# Reshaping a nanobody against Rpo11

The target is DNA-directed RNA polymerase subunit Rpo11 from a Thermoplasmatota archaeon: MESNVLTNTSKQLELEVIDEDETLLNPLIQVLLTYDDVDYASVITKHPSAPSRILYLRLISGAKAKPTDLLKKAVKQVKKETETFKKELEKAFK

The starting nanobody, numbered sequentially and not by an antibody scheme, is: QVQLVESGGGLVQAGGSLRLSCAASGITSGINIMAWYRQDPGKQRALVARIISNGRTVYDDSVKGRFTISRDNAKNTVHLQMNSLKPEDTAVYYCNAVLKNSTDWYWGQGTQVTVSS

Predicted starting complex, target first:
């Protein structure tokens, strides 16, 4: 996996992600959209056959957080949720 | 196919109220997020209000205290109660839905809200 920052301003982040599809990026978008400072977040596919996706994140005009910090927070939250689910599966498979 | 149908827009005098409604059909998996966006000519759509399946809401600062978003999960319907309307609220308002476990965004056709002074 490789990523390239295309845009990084106080209110917008565009991150090209190579060799990932919406399976990993969808949980991140869903979490980002629950944050108060997030205006819009989505995954863009330039070409159906291309291995890259663009993660787009835009904050509301009054946001105090940085886009990169919110993305890092979302990554940590997804990791925490995955670990919680793993623990529940381990309990169920005695 | 997923379809979103807005209603409730129109012309109203400043200080007045409107209630926007949006019904989603063709839903095969749950809807995580429903929202209202507005678009001014020549600009990107901007968030007005969002409501998540757990009931949490997000509002743009310019509408806090005046607008209330609500949803009916059984009917896949979202509403925007717009009170104390100002001429600055004039825009096309779009309903938006994001399904669970999907990156696909669904948009309605838009409904015009016009607030006269």
């Amino acid at each position: 996996m490789e990523s390239n920052v295309l845009t990084n301003t106080s209110k917008q982040l565009e991150l090209e992600v190579i060799d990932e599809d919406e399976t990993l990026l969808n949980p991140l978008i869903q979490v980002l959209l629950t944050y108060d400072d997030v205006d819009y977040a989505s995954v863009i596919t330039k070409h159906p056959s291309a291995p890259s996706r663009i993660l787009y994140l835009r904050l509301i005009s009054g946001a105090k957080a940085k886009p990169t910090d919110l993305l890092k927070k979302a990554v940590k939250q997804v990791k925490k949720e995955t670990e919680t689910f793993k623990k529940e599966l381990e309990k169920a498979f005695k | 196919q997923v379809q979103l149908v807005e209603s409730g827009g129109g012309l109203v005098q400043a200080g007045g109220s409107l209630r926007l409604s949006c019904a989603a059909s063709g839903i095969t998996s749950g809807i995580n997020i429903m929202a209202w966006y507005r678009q001014d000519p020549g600009k990107q759509r901007a968030l007005v209000a969002r409501i998540i399946s757990n009931g949490r809401t997000v509002y743009d600062d310019s509408v806090k205290g005046r607008f209330t978003i609500s949803r009916d999960n059984a009917k896949n319907t979202v509403h925007l109660q717009m009170n104390s309307l100002k001429p600055e609220d004039t825009a096309v308002y779009y309903c938006n839905a994001v399904l669970k476990n999907s990156t696909d965004w669904y948009w309605g056709q838009g409904t015009q809200v016009t607030v006269s002074s």

All structures and effects on binding here are a prediction model's estimates, and none has been measured.

## Asn32Phe + Arg56Lys

Is Asn32Phe + Arg56Lys likely to improve, impair or maintain binding? It likely improves it. The starting nanobody has no dependable pose, whereas this variant settles onto the target. Phe32 in CDR1 rests against target Gln30, while Lys56 in CDR2 hydrogen-bonds to the backbone of target Thr34 and forms a salt bridge with Asp36. An aromatic face and a well-placed charge could each help, and we cannot divide the credit. This variant becomes the reference, the best design so far, on which the next step builds.

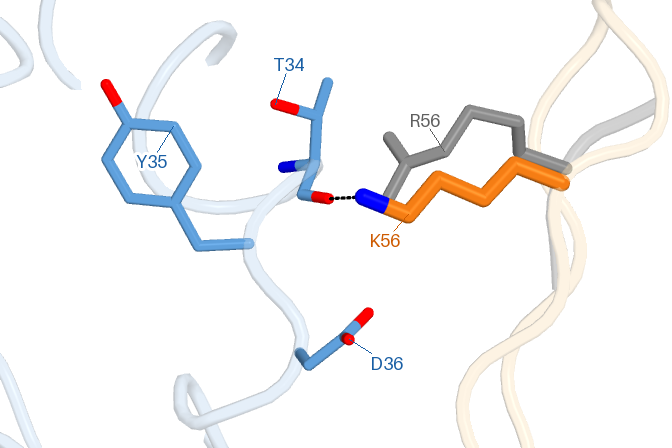
Arg56Lys beside target Thr34, Tyr35 and Asp36, with the old side chain gray, the new one orange and target residues blue. Dashes in these pictures mark polar contacts in a single prediction; the text follows the consensus of the predictions, so the two can differ.

## Arg50Met + Trp105Arg

Would you keep Arg50Met + Trp105Arg or drop it? Drop it: predicted binding suffers badly. In the reference, Arg50 in CDR2 hydrogen-bonds to the target backbone at Leu33, Val38 and Asp39, and Trp105 in CDR3 lies against target Leu33 and Tyr40. Methionine cannot donate those bonds, and arginine brings charge to a hydrophobic patch. Either might explain why no reliable pose remains.

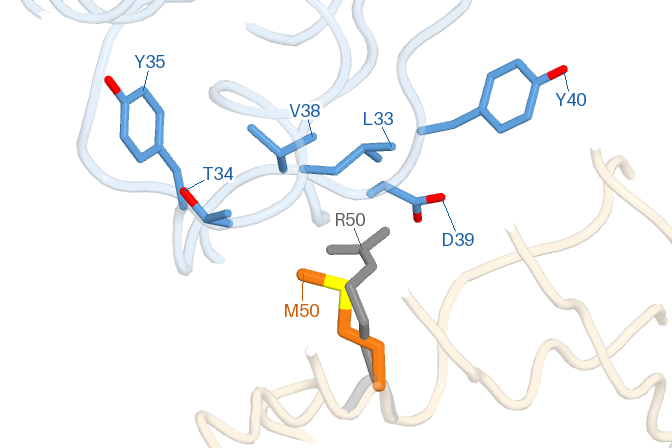
Arg50Met, overlaid on the earlier pose, near target Leu33, Val38, Asp39 and Tyr40.

## Val58Lys + Thr103Gln

Will the Val58Lys + Thr103Gln variant bind worse? Yes, the prediction is far worse, with no settled pose. Val58 in CDR2 touches target Asp36, and Thr103 in CDR3 touches target Asn26. Lysine beside an aspartate looks attractive, but both substitutions trade compact, branched side chains for long, flexible ones that may fit poorly.

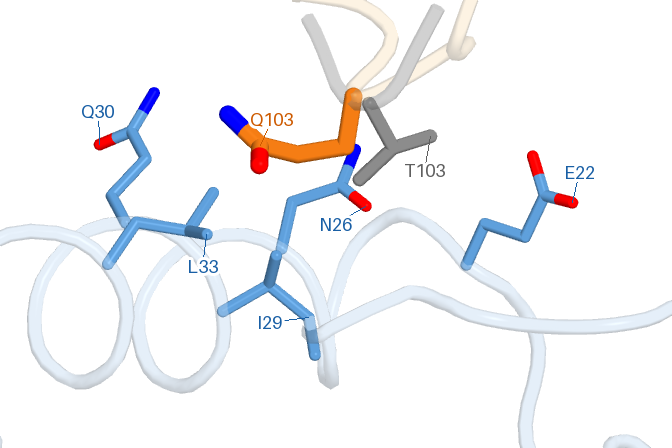
Thr103Gln near target Glu22, Asn26, Ile29, Gln30 and Leu33.

## Ile52Trp

Does Ile52Trp strengthen the nanobody's hold? No, modelled binding weakens. Ile52 in CDR2 sits against target Thr34, and with tryptophan there the pose becomes uncertain. The large indole ring probably cannot be accommodated where isoleucine fits.

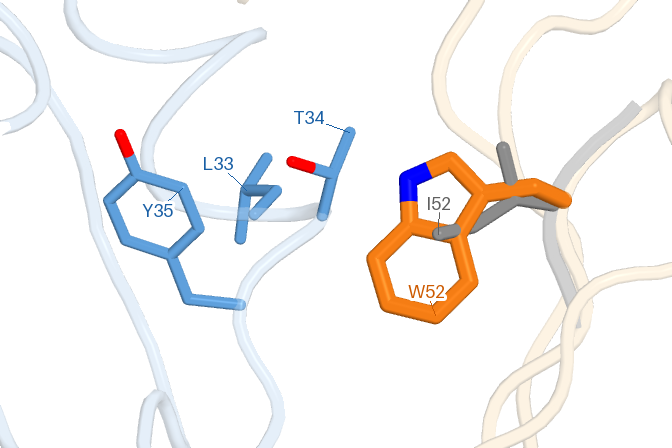
Ile52Trp, overlaid on the earlier pose, near target Leu33, Thr34 and Tyr35.

## Val58Ile + Thr103Val

Suppose we swap in Val58Ile + Thr103Val: is that an upgrade? Yes, a predicted upgrade. Binder Ile58 keeps the contact with target Asp36 and also reaches Thr34. Binder Val103 keeps target Asn26 and adds Ile29. One substitution adds a carbon and the other replaces a hydroxyl with a methyl, so together they plausibly extend nonpolar contact while preserving the branched shapes. Both enter the reference.

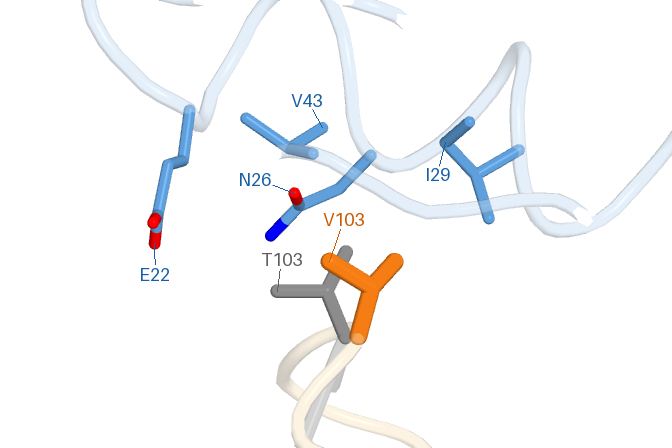
Thr103Val near target Glu22, Asn26, Ile29 and Val43.

## Ile58Asn

What should we expect of Ile58Asn: better, worse or unchanged binding? Much worse, by the prediction. The binder's Ile58 lies against target Thr34 and Asp36, and asparagine leaves no convincing pose. Although those target residues are polar, they also expose carbon atoms, which seem better matched by a hydrocarbon than by an amide.

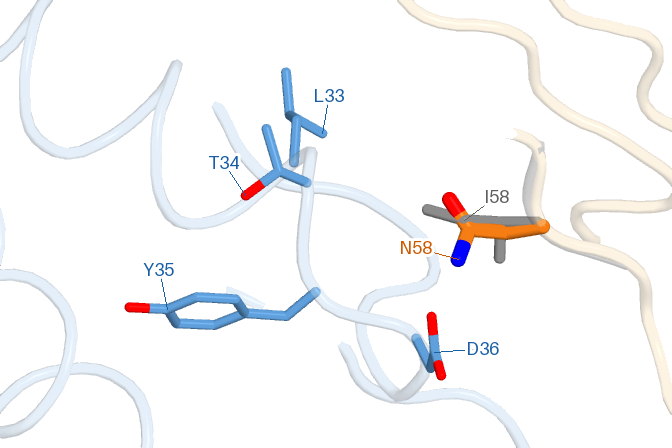
Ile58Asn, overlaid on the earlier pose, near target Thr34, Tyr35 and Asp36.

## Ile52Leu

Is Ile52Leu one to keep? No, drop it, because computed binding suffers. Binder Leu52 still meets target Thr34, but the neighbouring binder Ile58 loses its own contact with that residue. Leucine has the same atoms as isoleucine and branches farther from the backbone, which may be enough to disturb their shared fit.

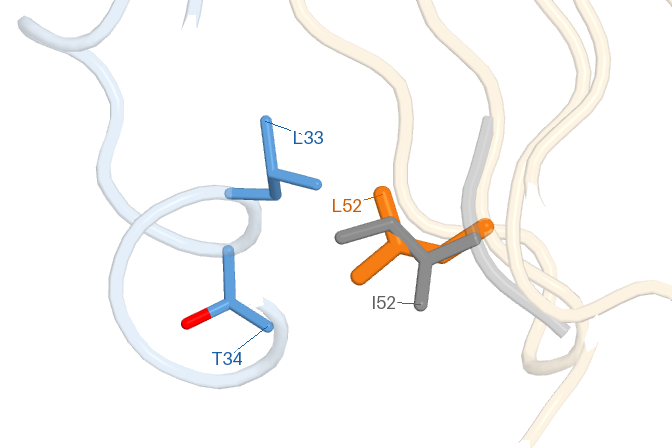
Ile52Leu beside target Leu33 and Thr34.

## Ile33Thr + Leu99Asn

Is Ile33Thr + Leu99Asn going to bind worse? Yes, it is expected to be far worse, and its placement is unresolved. The binder's Ile33 in CDR1 presses on the target's Leu33, while Leu99 in CDR3 only grazes target Gln30. Both become more polar. Weakening the hydrophobic contact at position 33 is a plausible cause, though this pair cannot establish it.

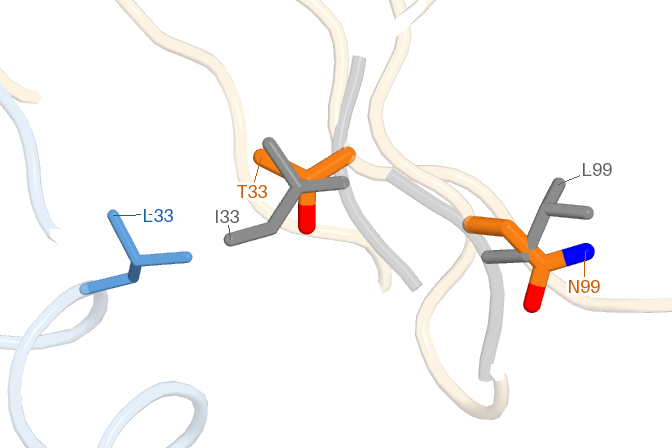
Ile33Thr + Leu99Asn, with target Leu33 drawn.

## Ile33Phe + Arg50Ser

Does Ile33Phe + Arg50Ser tighten the grip? No, predicted binding falls sharply and no clear pose survives. The binder's Ile33 and Arg50 both meet target Leu33. Phenylalanine may crowd that spot, while serine is too short to reproduce arginine's hydrogen bonds to the target backbone from Leu33 across to Asp39.

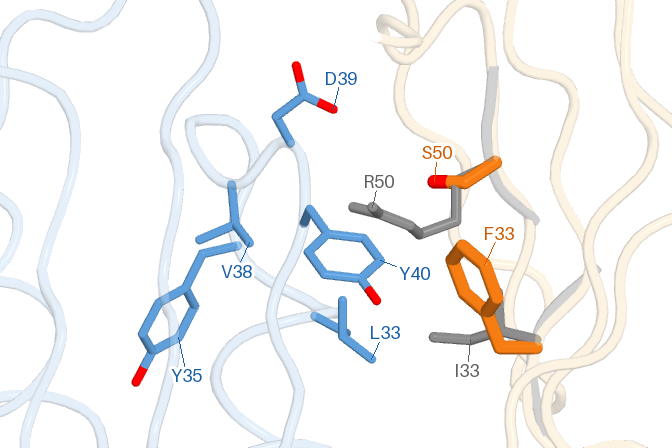
Ile33Phe + Arg50Ser, overlaid on the earlier pose, near target Leu33, Val38, Asp39 and Tyr40.

## Trp105His

Would swapping in Trp105His be an upgrade? Yes, the model predicts so. Like tryptophan, binder His105 lies against target Leu33 and Tyr40 and hydrogen-bonds to the backbone of Ala41.

The differences appear elsewhere. Framework residues Tyr37 and Trp107 now reach target Tyr40, and the backbone of binder Asn101 bonds to target Asn26, although binder Gln44 loses a hydrogen bond to target Arg58. The smaller ring may do the same job while letting its neighbours approach. His105 joins the reference.

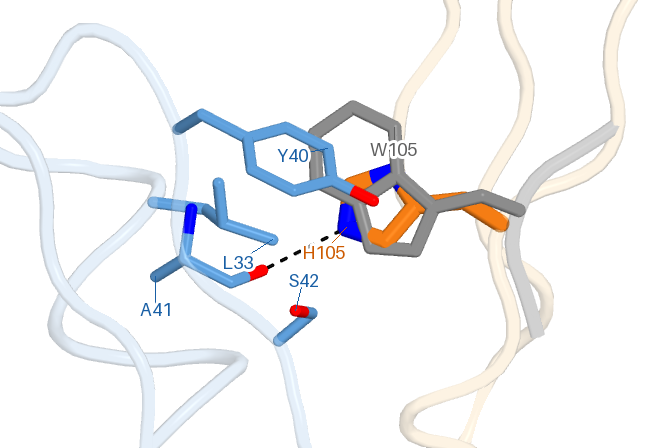
Trp105His near target Leu33, Tyr40, Ala41 and Ser42.

## Phe32Thr

Does Phe32Thr seem likely to help, hurt or leave binding alone? It likely hurts a great deal. The binder's Phe32 now spans target Gln30 and Thr34, a turn apart on a helix. Threonine is probably too small to cover both, and the variant cannot be placed with confidence. This single substitution shows that position 32 matters in its own right.

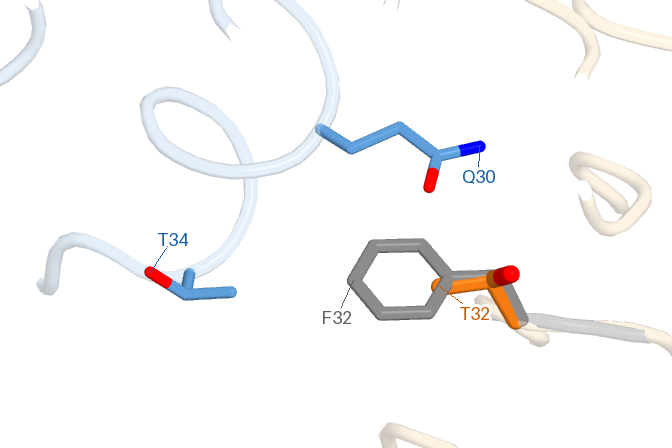
Phe32Thr, overlaid on the earlier pose, beside target Gln30 and Thr34.

## Asn101Lys + His105Gln

Keep Asn101Lys + His105Gln, or drop it? Drop it, since modelled binding deteriorates greatly and the pose is lost. Asn101 in CDR3 bonds to target Asn26 through its backbone, which lysine could also do. Glutamine can hydrogen-bond as binder His105 does to target Ala41, but has no ring to lay against Leu33 and Tyr40. That makes it the likelier culprit, though it is not tested alone.

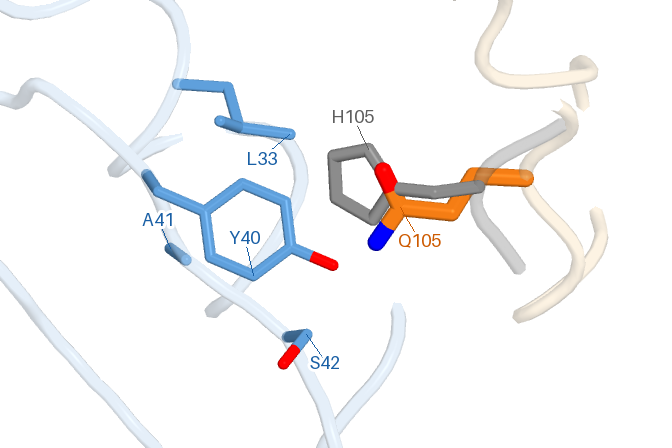
His105Gln, overlaid on the earlier pose, near target Leu33, Tyr40, Ala41 and Ser42.

## Arg50Tyr + Ile58Leu

Does the Arg50Tyr + Ile58Leu variant bind less well? Yes, far less well in the prediction, with no trustworthy pose. Tyrosine's hydroxyl is unlikely to replace the hydrogen bonds of binder Arg50 to target Leu33, Val38 and Asp39. Leucine also changes the shape presented to target Thr34 and Asp36, so the loss could come from either site.

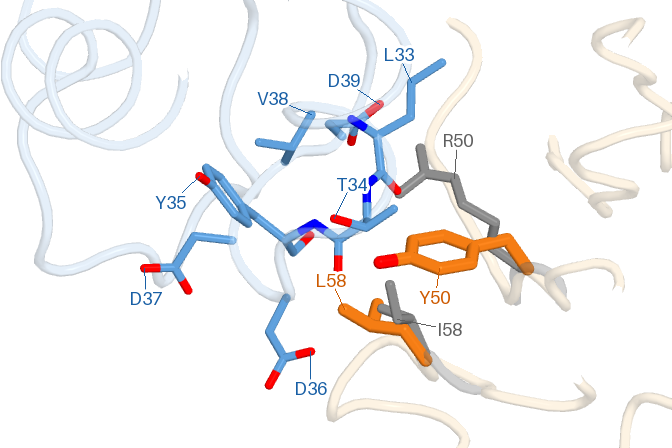
Arg50Tyr + Ile58Leu, overlaid on the earlier pose, along target Leu33 to Asp39.

## Phe32His + Asn101Thr

Will Phe32His + Asn101Thr strengthen binding? No, it is computed to be much weaker, without a definite pose. Histidine keeps a ring at binder position 32, but a smaller, more polar one that may cover target Gln30 and Thr34 poorly. Threonine at 101 might also bend the CDR3 backbone away from target Asn26.

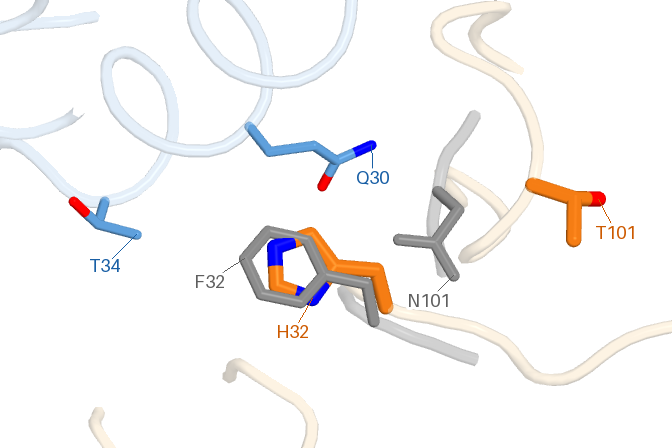
Phe32His + Asn101Thr, with target Gln30 and Thr34 drawn.

## Ile33Leu

Suppose we introduce Ile33Leu: do we gain anything? Yes, predicted binding improves. Binder residue 33 touches the target's Leu33 both before and after, so the contacts alone do not explain the gain. Leucine's branching may simply fit better here, although the same exchange is unfavorable at binder position 52. The reference now carries Leu33.

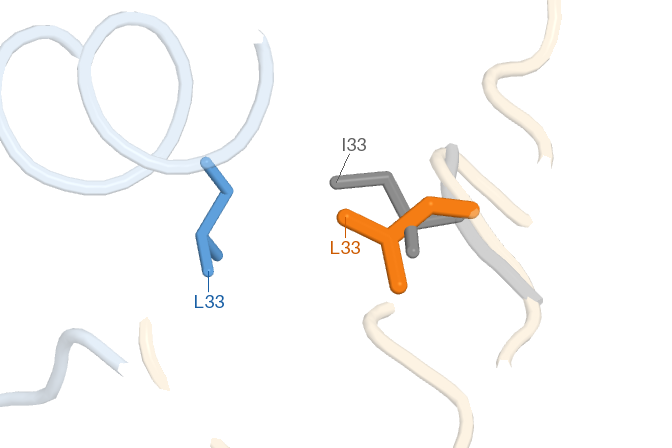
The binder's Ile33Leu beside the target's Leu33.

## Leu99Gly + Val103Gly

Is Leu99Gly + Val103Gly likely to improve, impair or maintain binding? It likely maintains it. Binder residue 99 keeps its backbone hydrogen bond to target Gln30, which needs no side chain. Removing the valine at 103 gives up packing against target Glu22, Asn26, Ile29 and Val43, but the glycine backbone bonds to Asn26.

Binder Asn101 also gains a backbone bond to target Gln30, and His105 reaches target Ser42. A more flexible loop seems to compensate for the lost packing. With no clear gain, the reference stays unchanged.

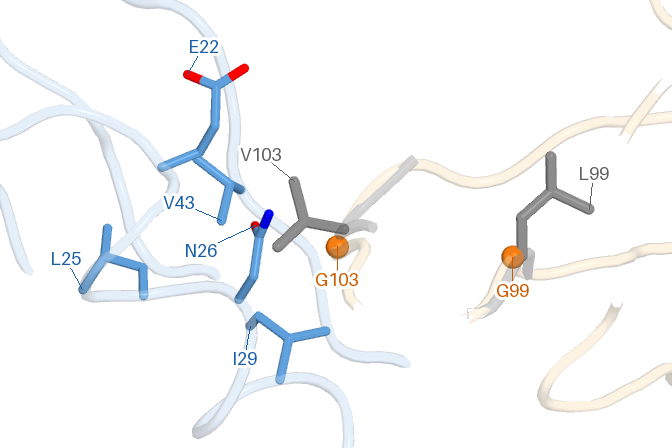
Leu99Gly + Val103Gly, with target Glu22, Leu25, Asn26, Ile29 and Val43 drawn.

## Ile58Val + Asn101Lys

Would you hold on to Ile58Val + Asn101Lys? No, let it go, as expected binding declines. Binder Lys101 preserves the backbone bond to target Asn26, while Val58 touches target Asp36 but no longer Thr34. This reverses a contact gained earlier and suggests that isoleucine's extra carbon is useful, though the lysine may share the blame.

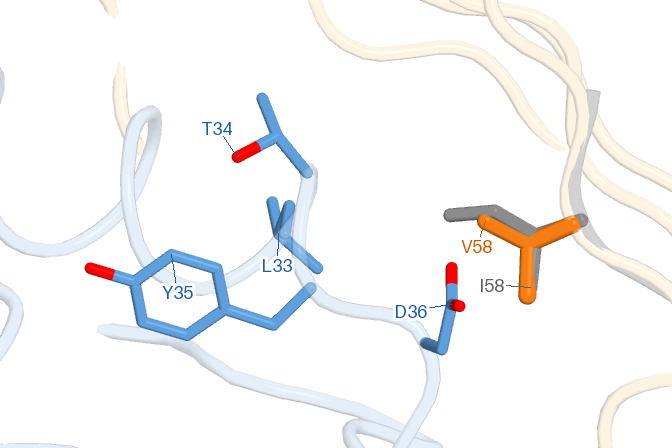
Ile58Val near target Leu33, Thr34, Tyr35 and Asp36.

## Ile52Met + Ser102Gln

Will Ile52Met + Ser102Gln bind worse? Yes, according to the prediction. Binder Met52 still touches target Thr34, and Gln102 in CDR3 retains serine's backbone bond to target Gln30. Binder Phe32, however, loses contact with Thr34. As with leucine at 52, a changed shape may unsettle the neighbours around that threonine, although an effect of Gln102 cannot be excluded.

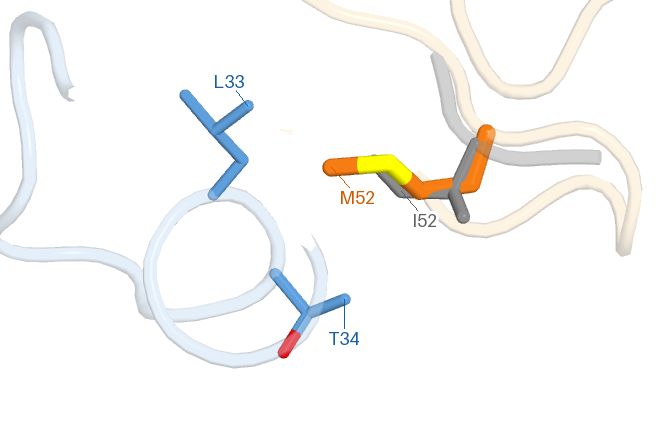
Ile52Met beside target Leu33 and Thr34.

## Asn54Asp

Does Asn54Asp give the nanobody a firmer hold? No, predicted binding is far weaker. Neither residue at this CDR2 position makes a persistent contact with the target. Elsewhere, binder Phe32 loses target Thr34, and binder Asp104 moves away from the like-charged target Glu22, which should if anything help. The contacts do not explain so large a drop, though added negative charge may suit this acidic target surface poorly.

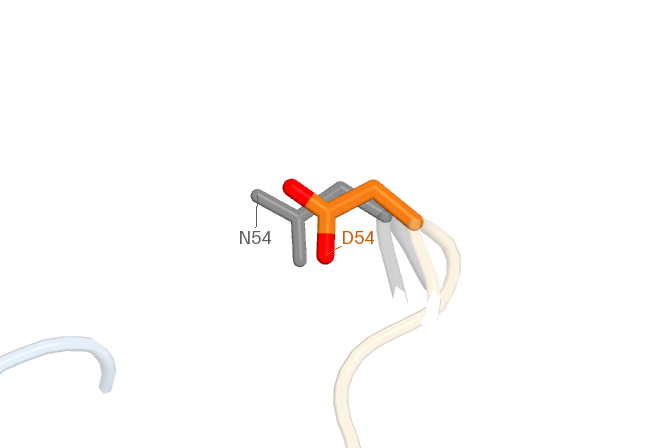
Asn54Asp, with no target residue close enough to be drawn.

## What Rpo11 asks of a binder

The best design carries Asn32Phe + Ile33Leu + Arg56Lys + Val58Ile + Thr103Val + Trp105His. It is predicted to bind far better than the start, with moderate confidence in the modelled interface.

Its sequence is: QVQLVESGGGLVQAGGSLRLSCAASGITSGIFLMAWYRQDPGKQRALVARIISNGKTIYDDSVKGRFTISRDNAKNTVHLQMNSLKPEDTAVYYCNAVLKNSVDHYWGQGTQVTVSS

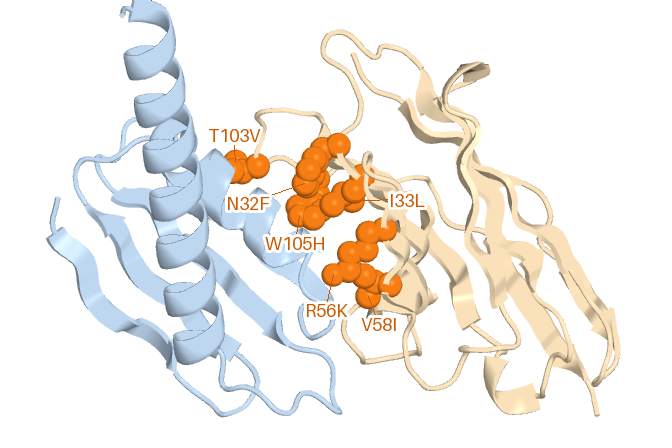
The final complex, with the target pale blue, the binder pale orange and side chains that differ from the start as orange spheres.

Along the target helix bearing Gln30, Leu33 and Thr34, the predictions favor closely fitted hydrophobic side chains: the binder's Phe32, Leu33, Ile52 and Ile58. Shape counts as well as hydrophobicity, with leucine preferred at 33 and isoleucine at 52.

Where that helix leads into a loop and strand, they favor positively charged hydrogen-bond donors. Binder Arg50 engages the target backbone at Leu33, Val38 and Asp39, and Lys56 pairs with target Asp36. Every variant lacking Arg50 fares far worse, though each also carries another substitution.

Beside target Tyr40 and Ala41, the preference is for a small ring that can hydrogen-bond, the binder's His105, supported by framework Tyr37 and Trp107. CDR3 residues 99, 101 and 102 bond to target Asn26 and Gln30 through their backbones. Binder Val103 adds packing, but glycines at 99 and 103 together do about as well.

The predictions advise against a small polar residue at binder position 32, a bulky or differently branched one at 52, asparagine at 58 and aspartate at 54, even though that last position makes no lasting contact with the target.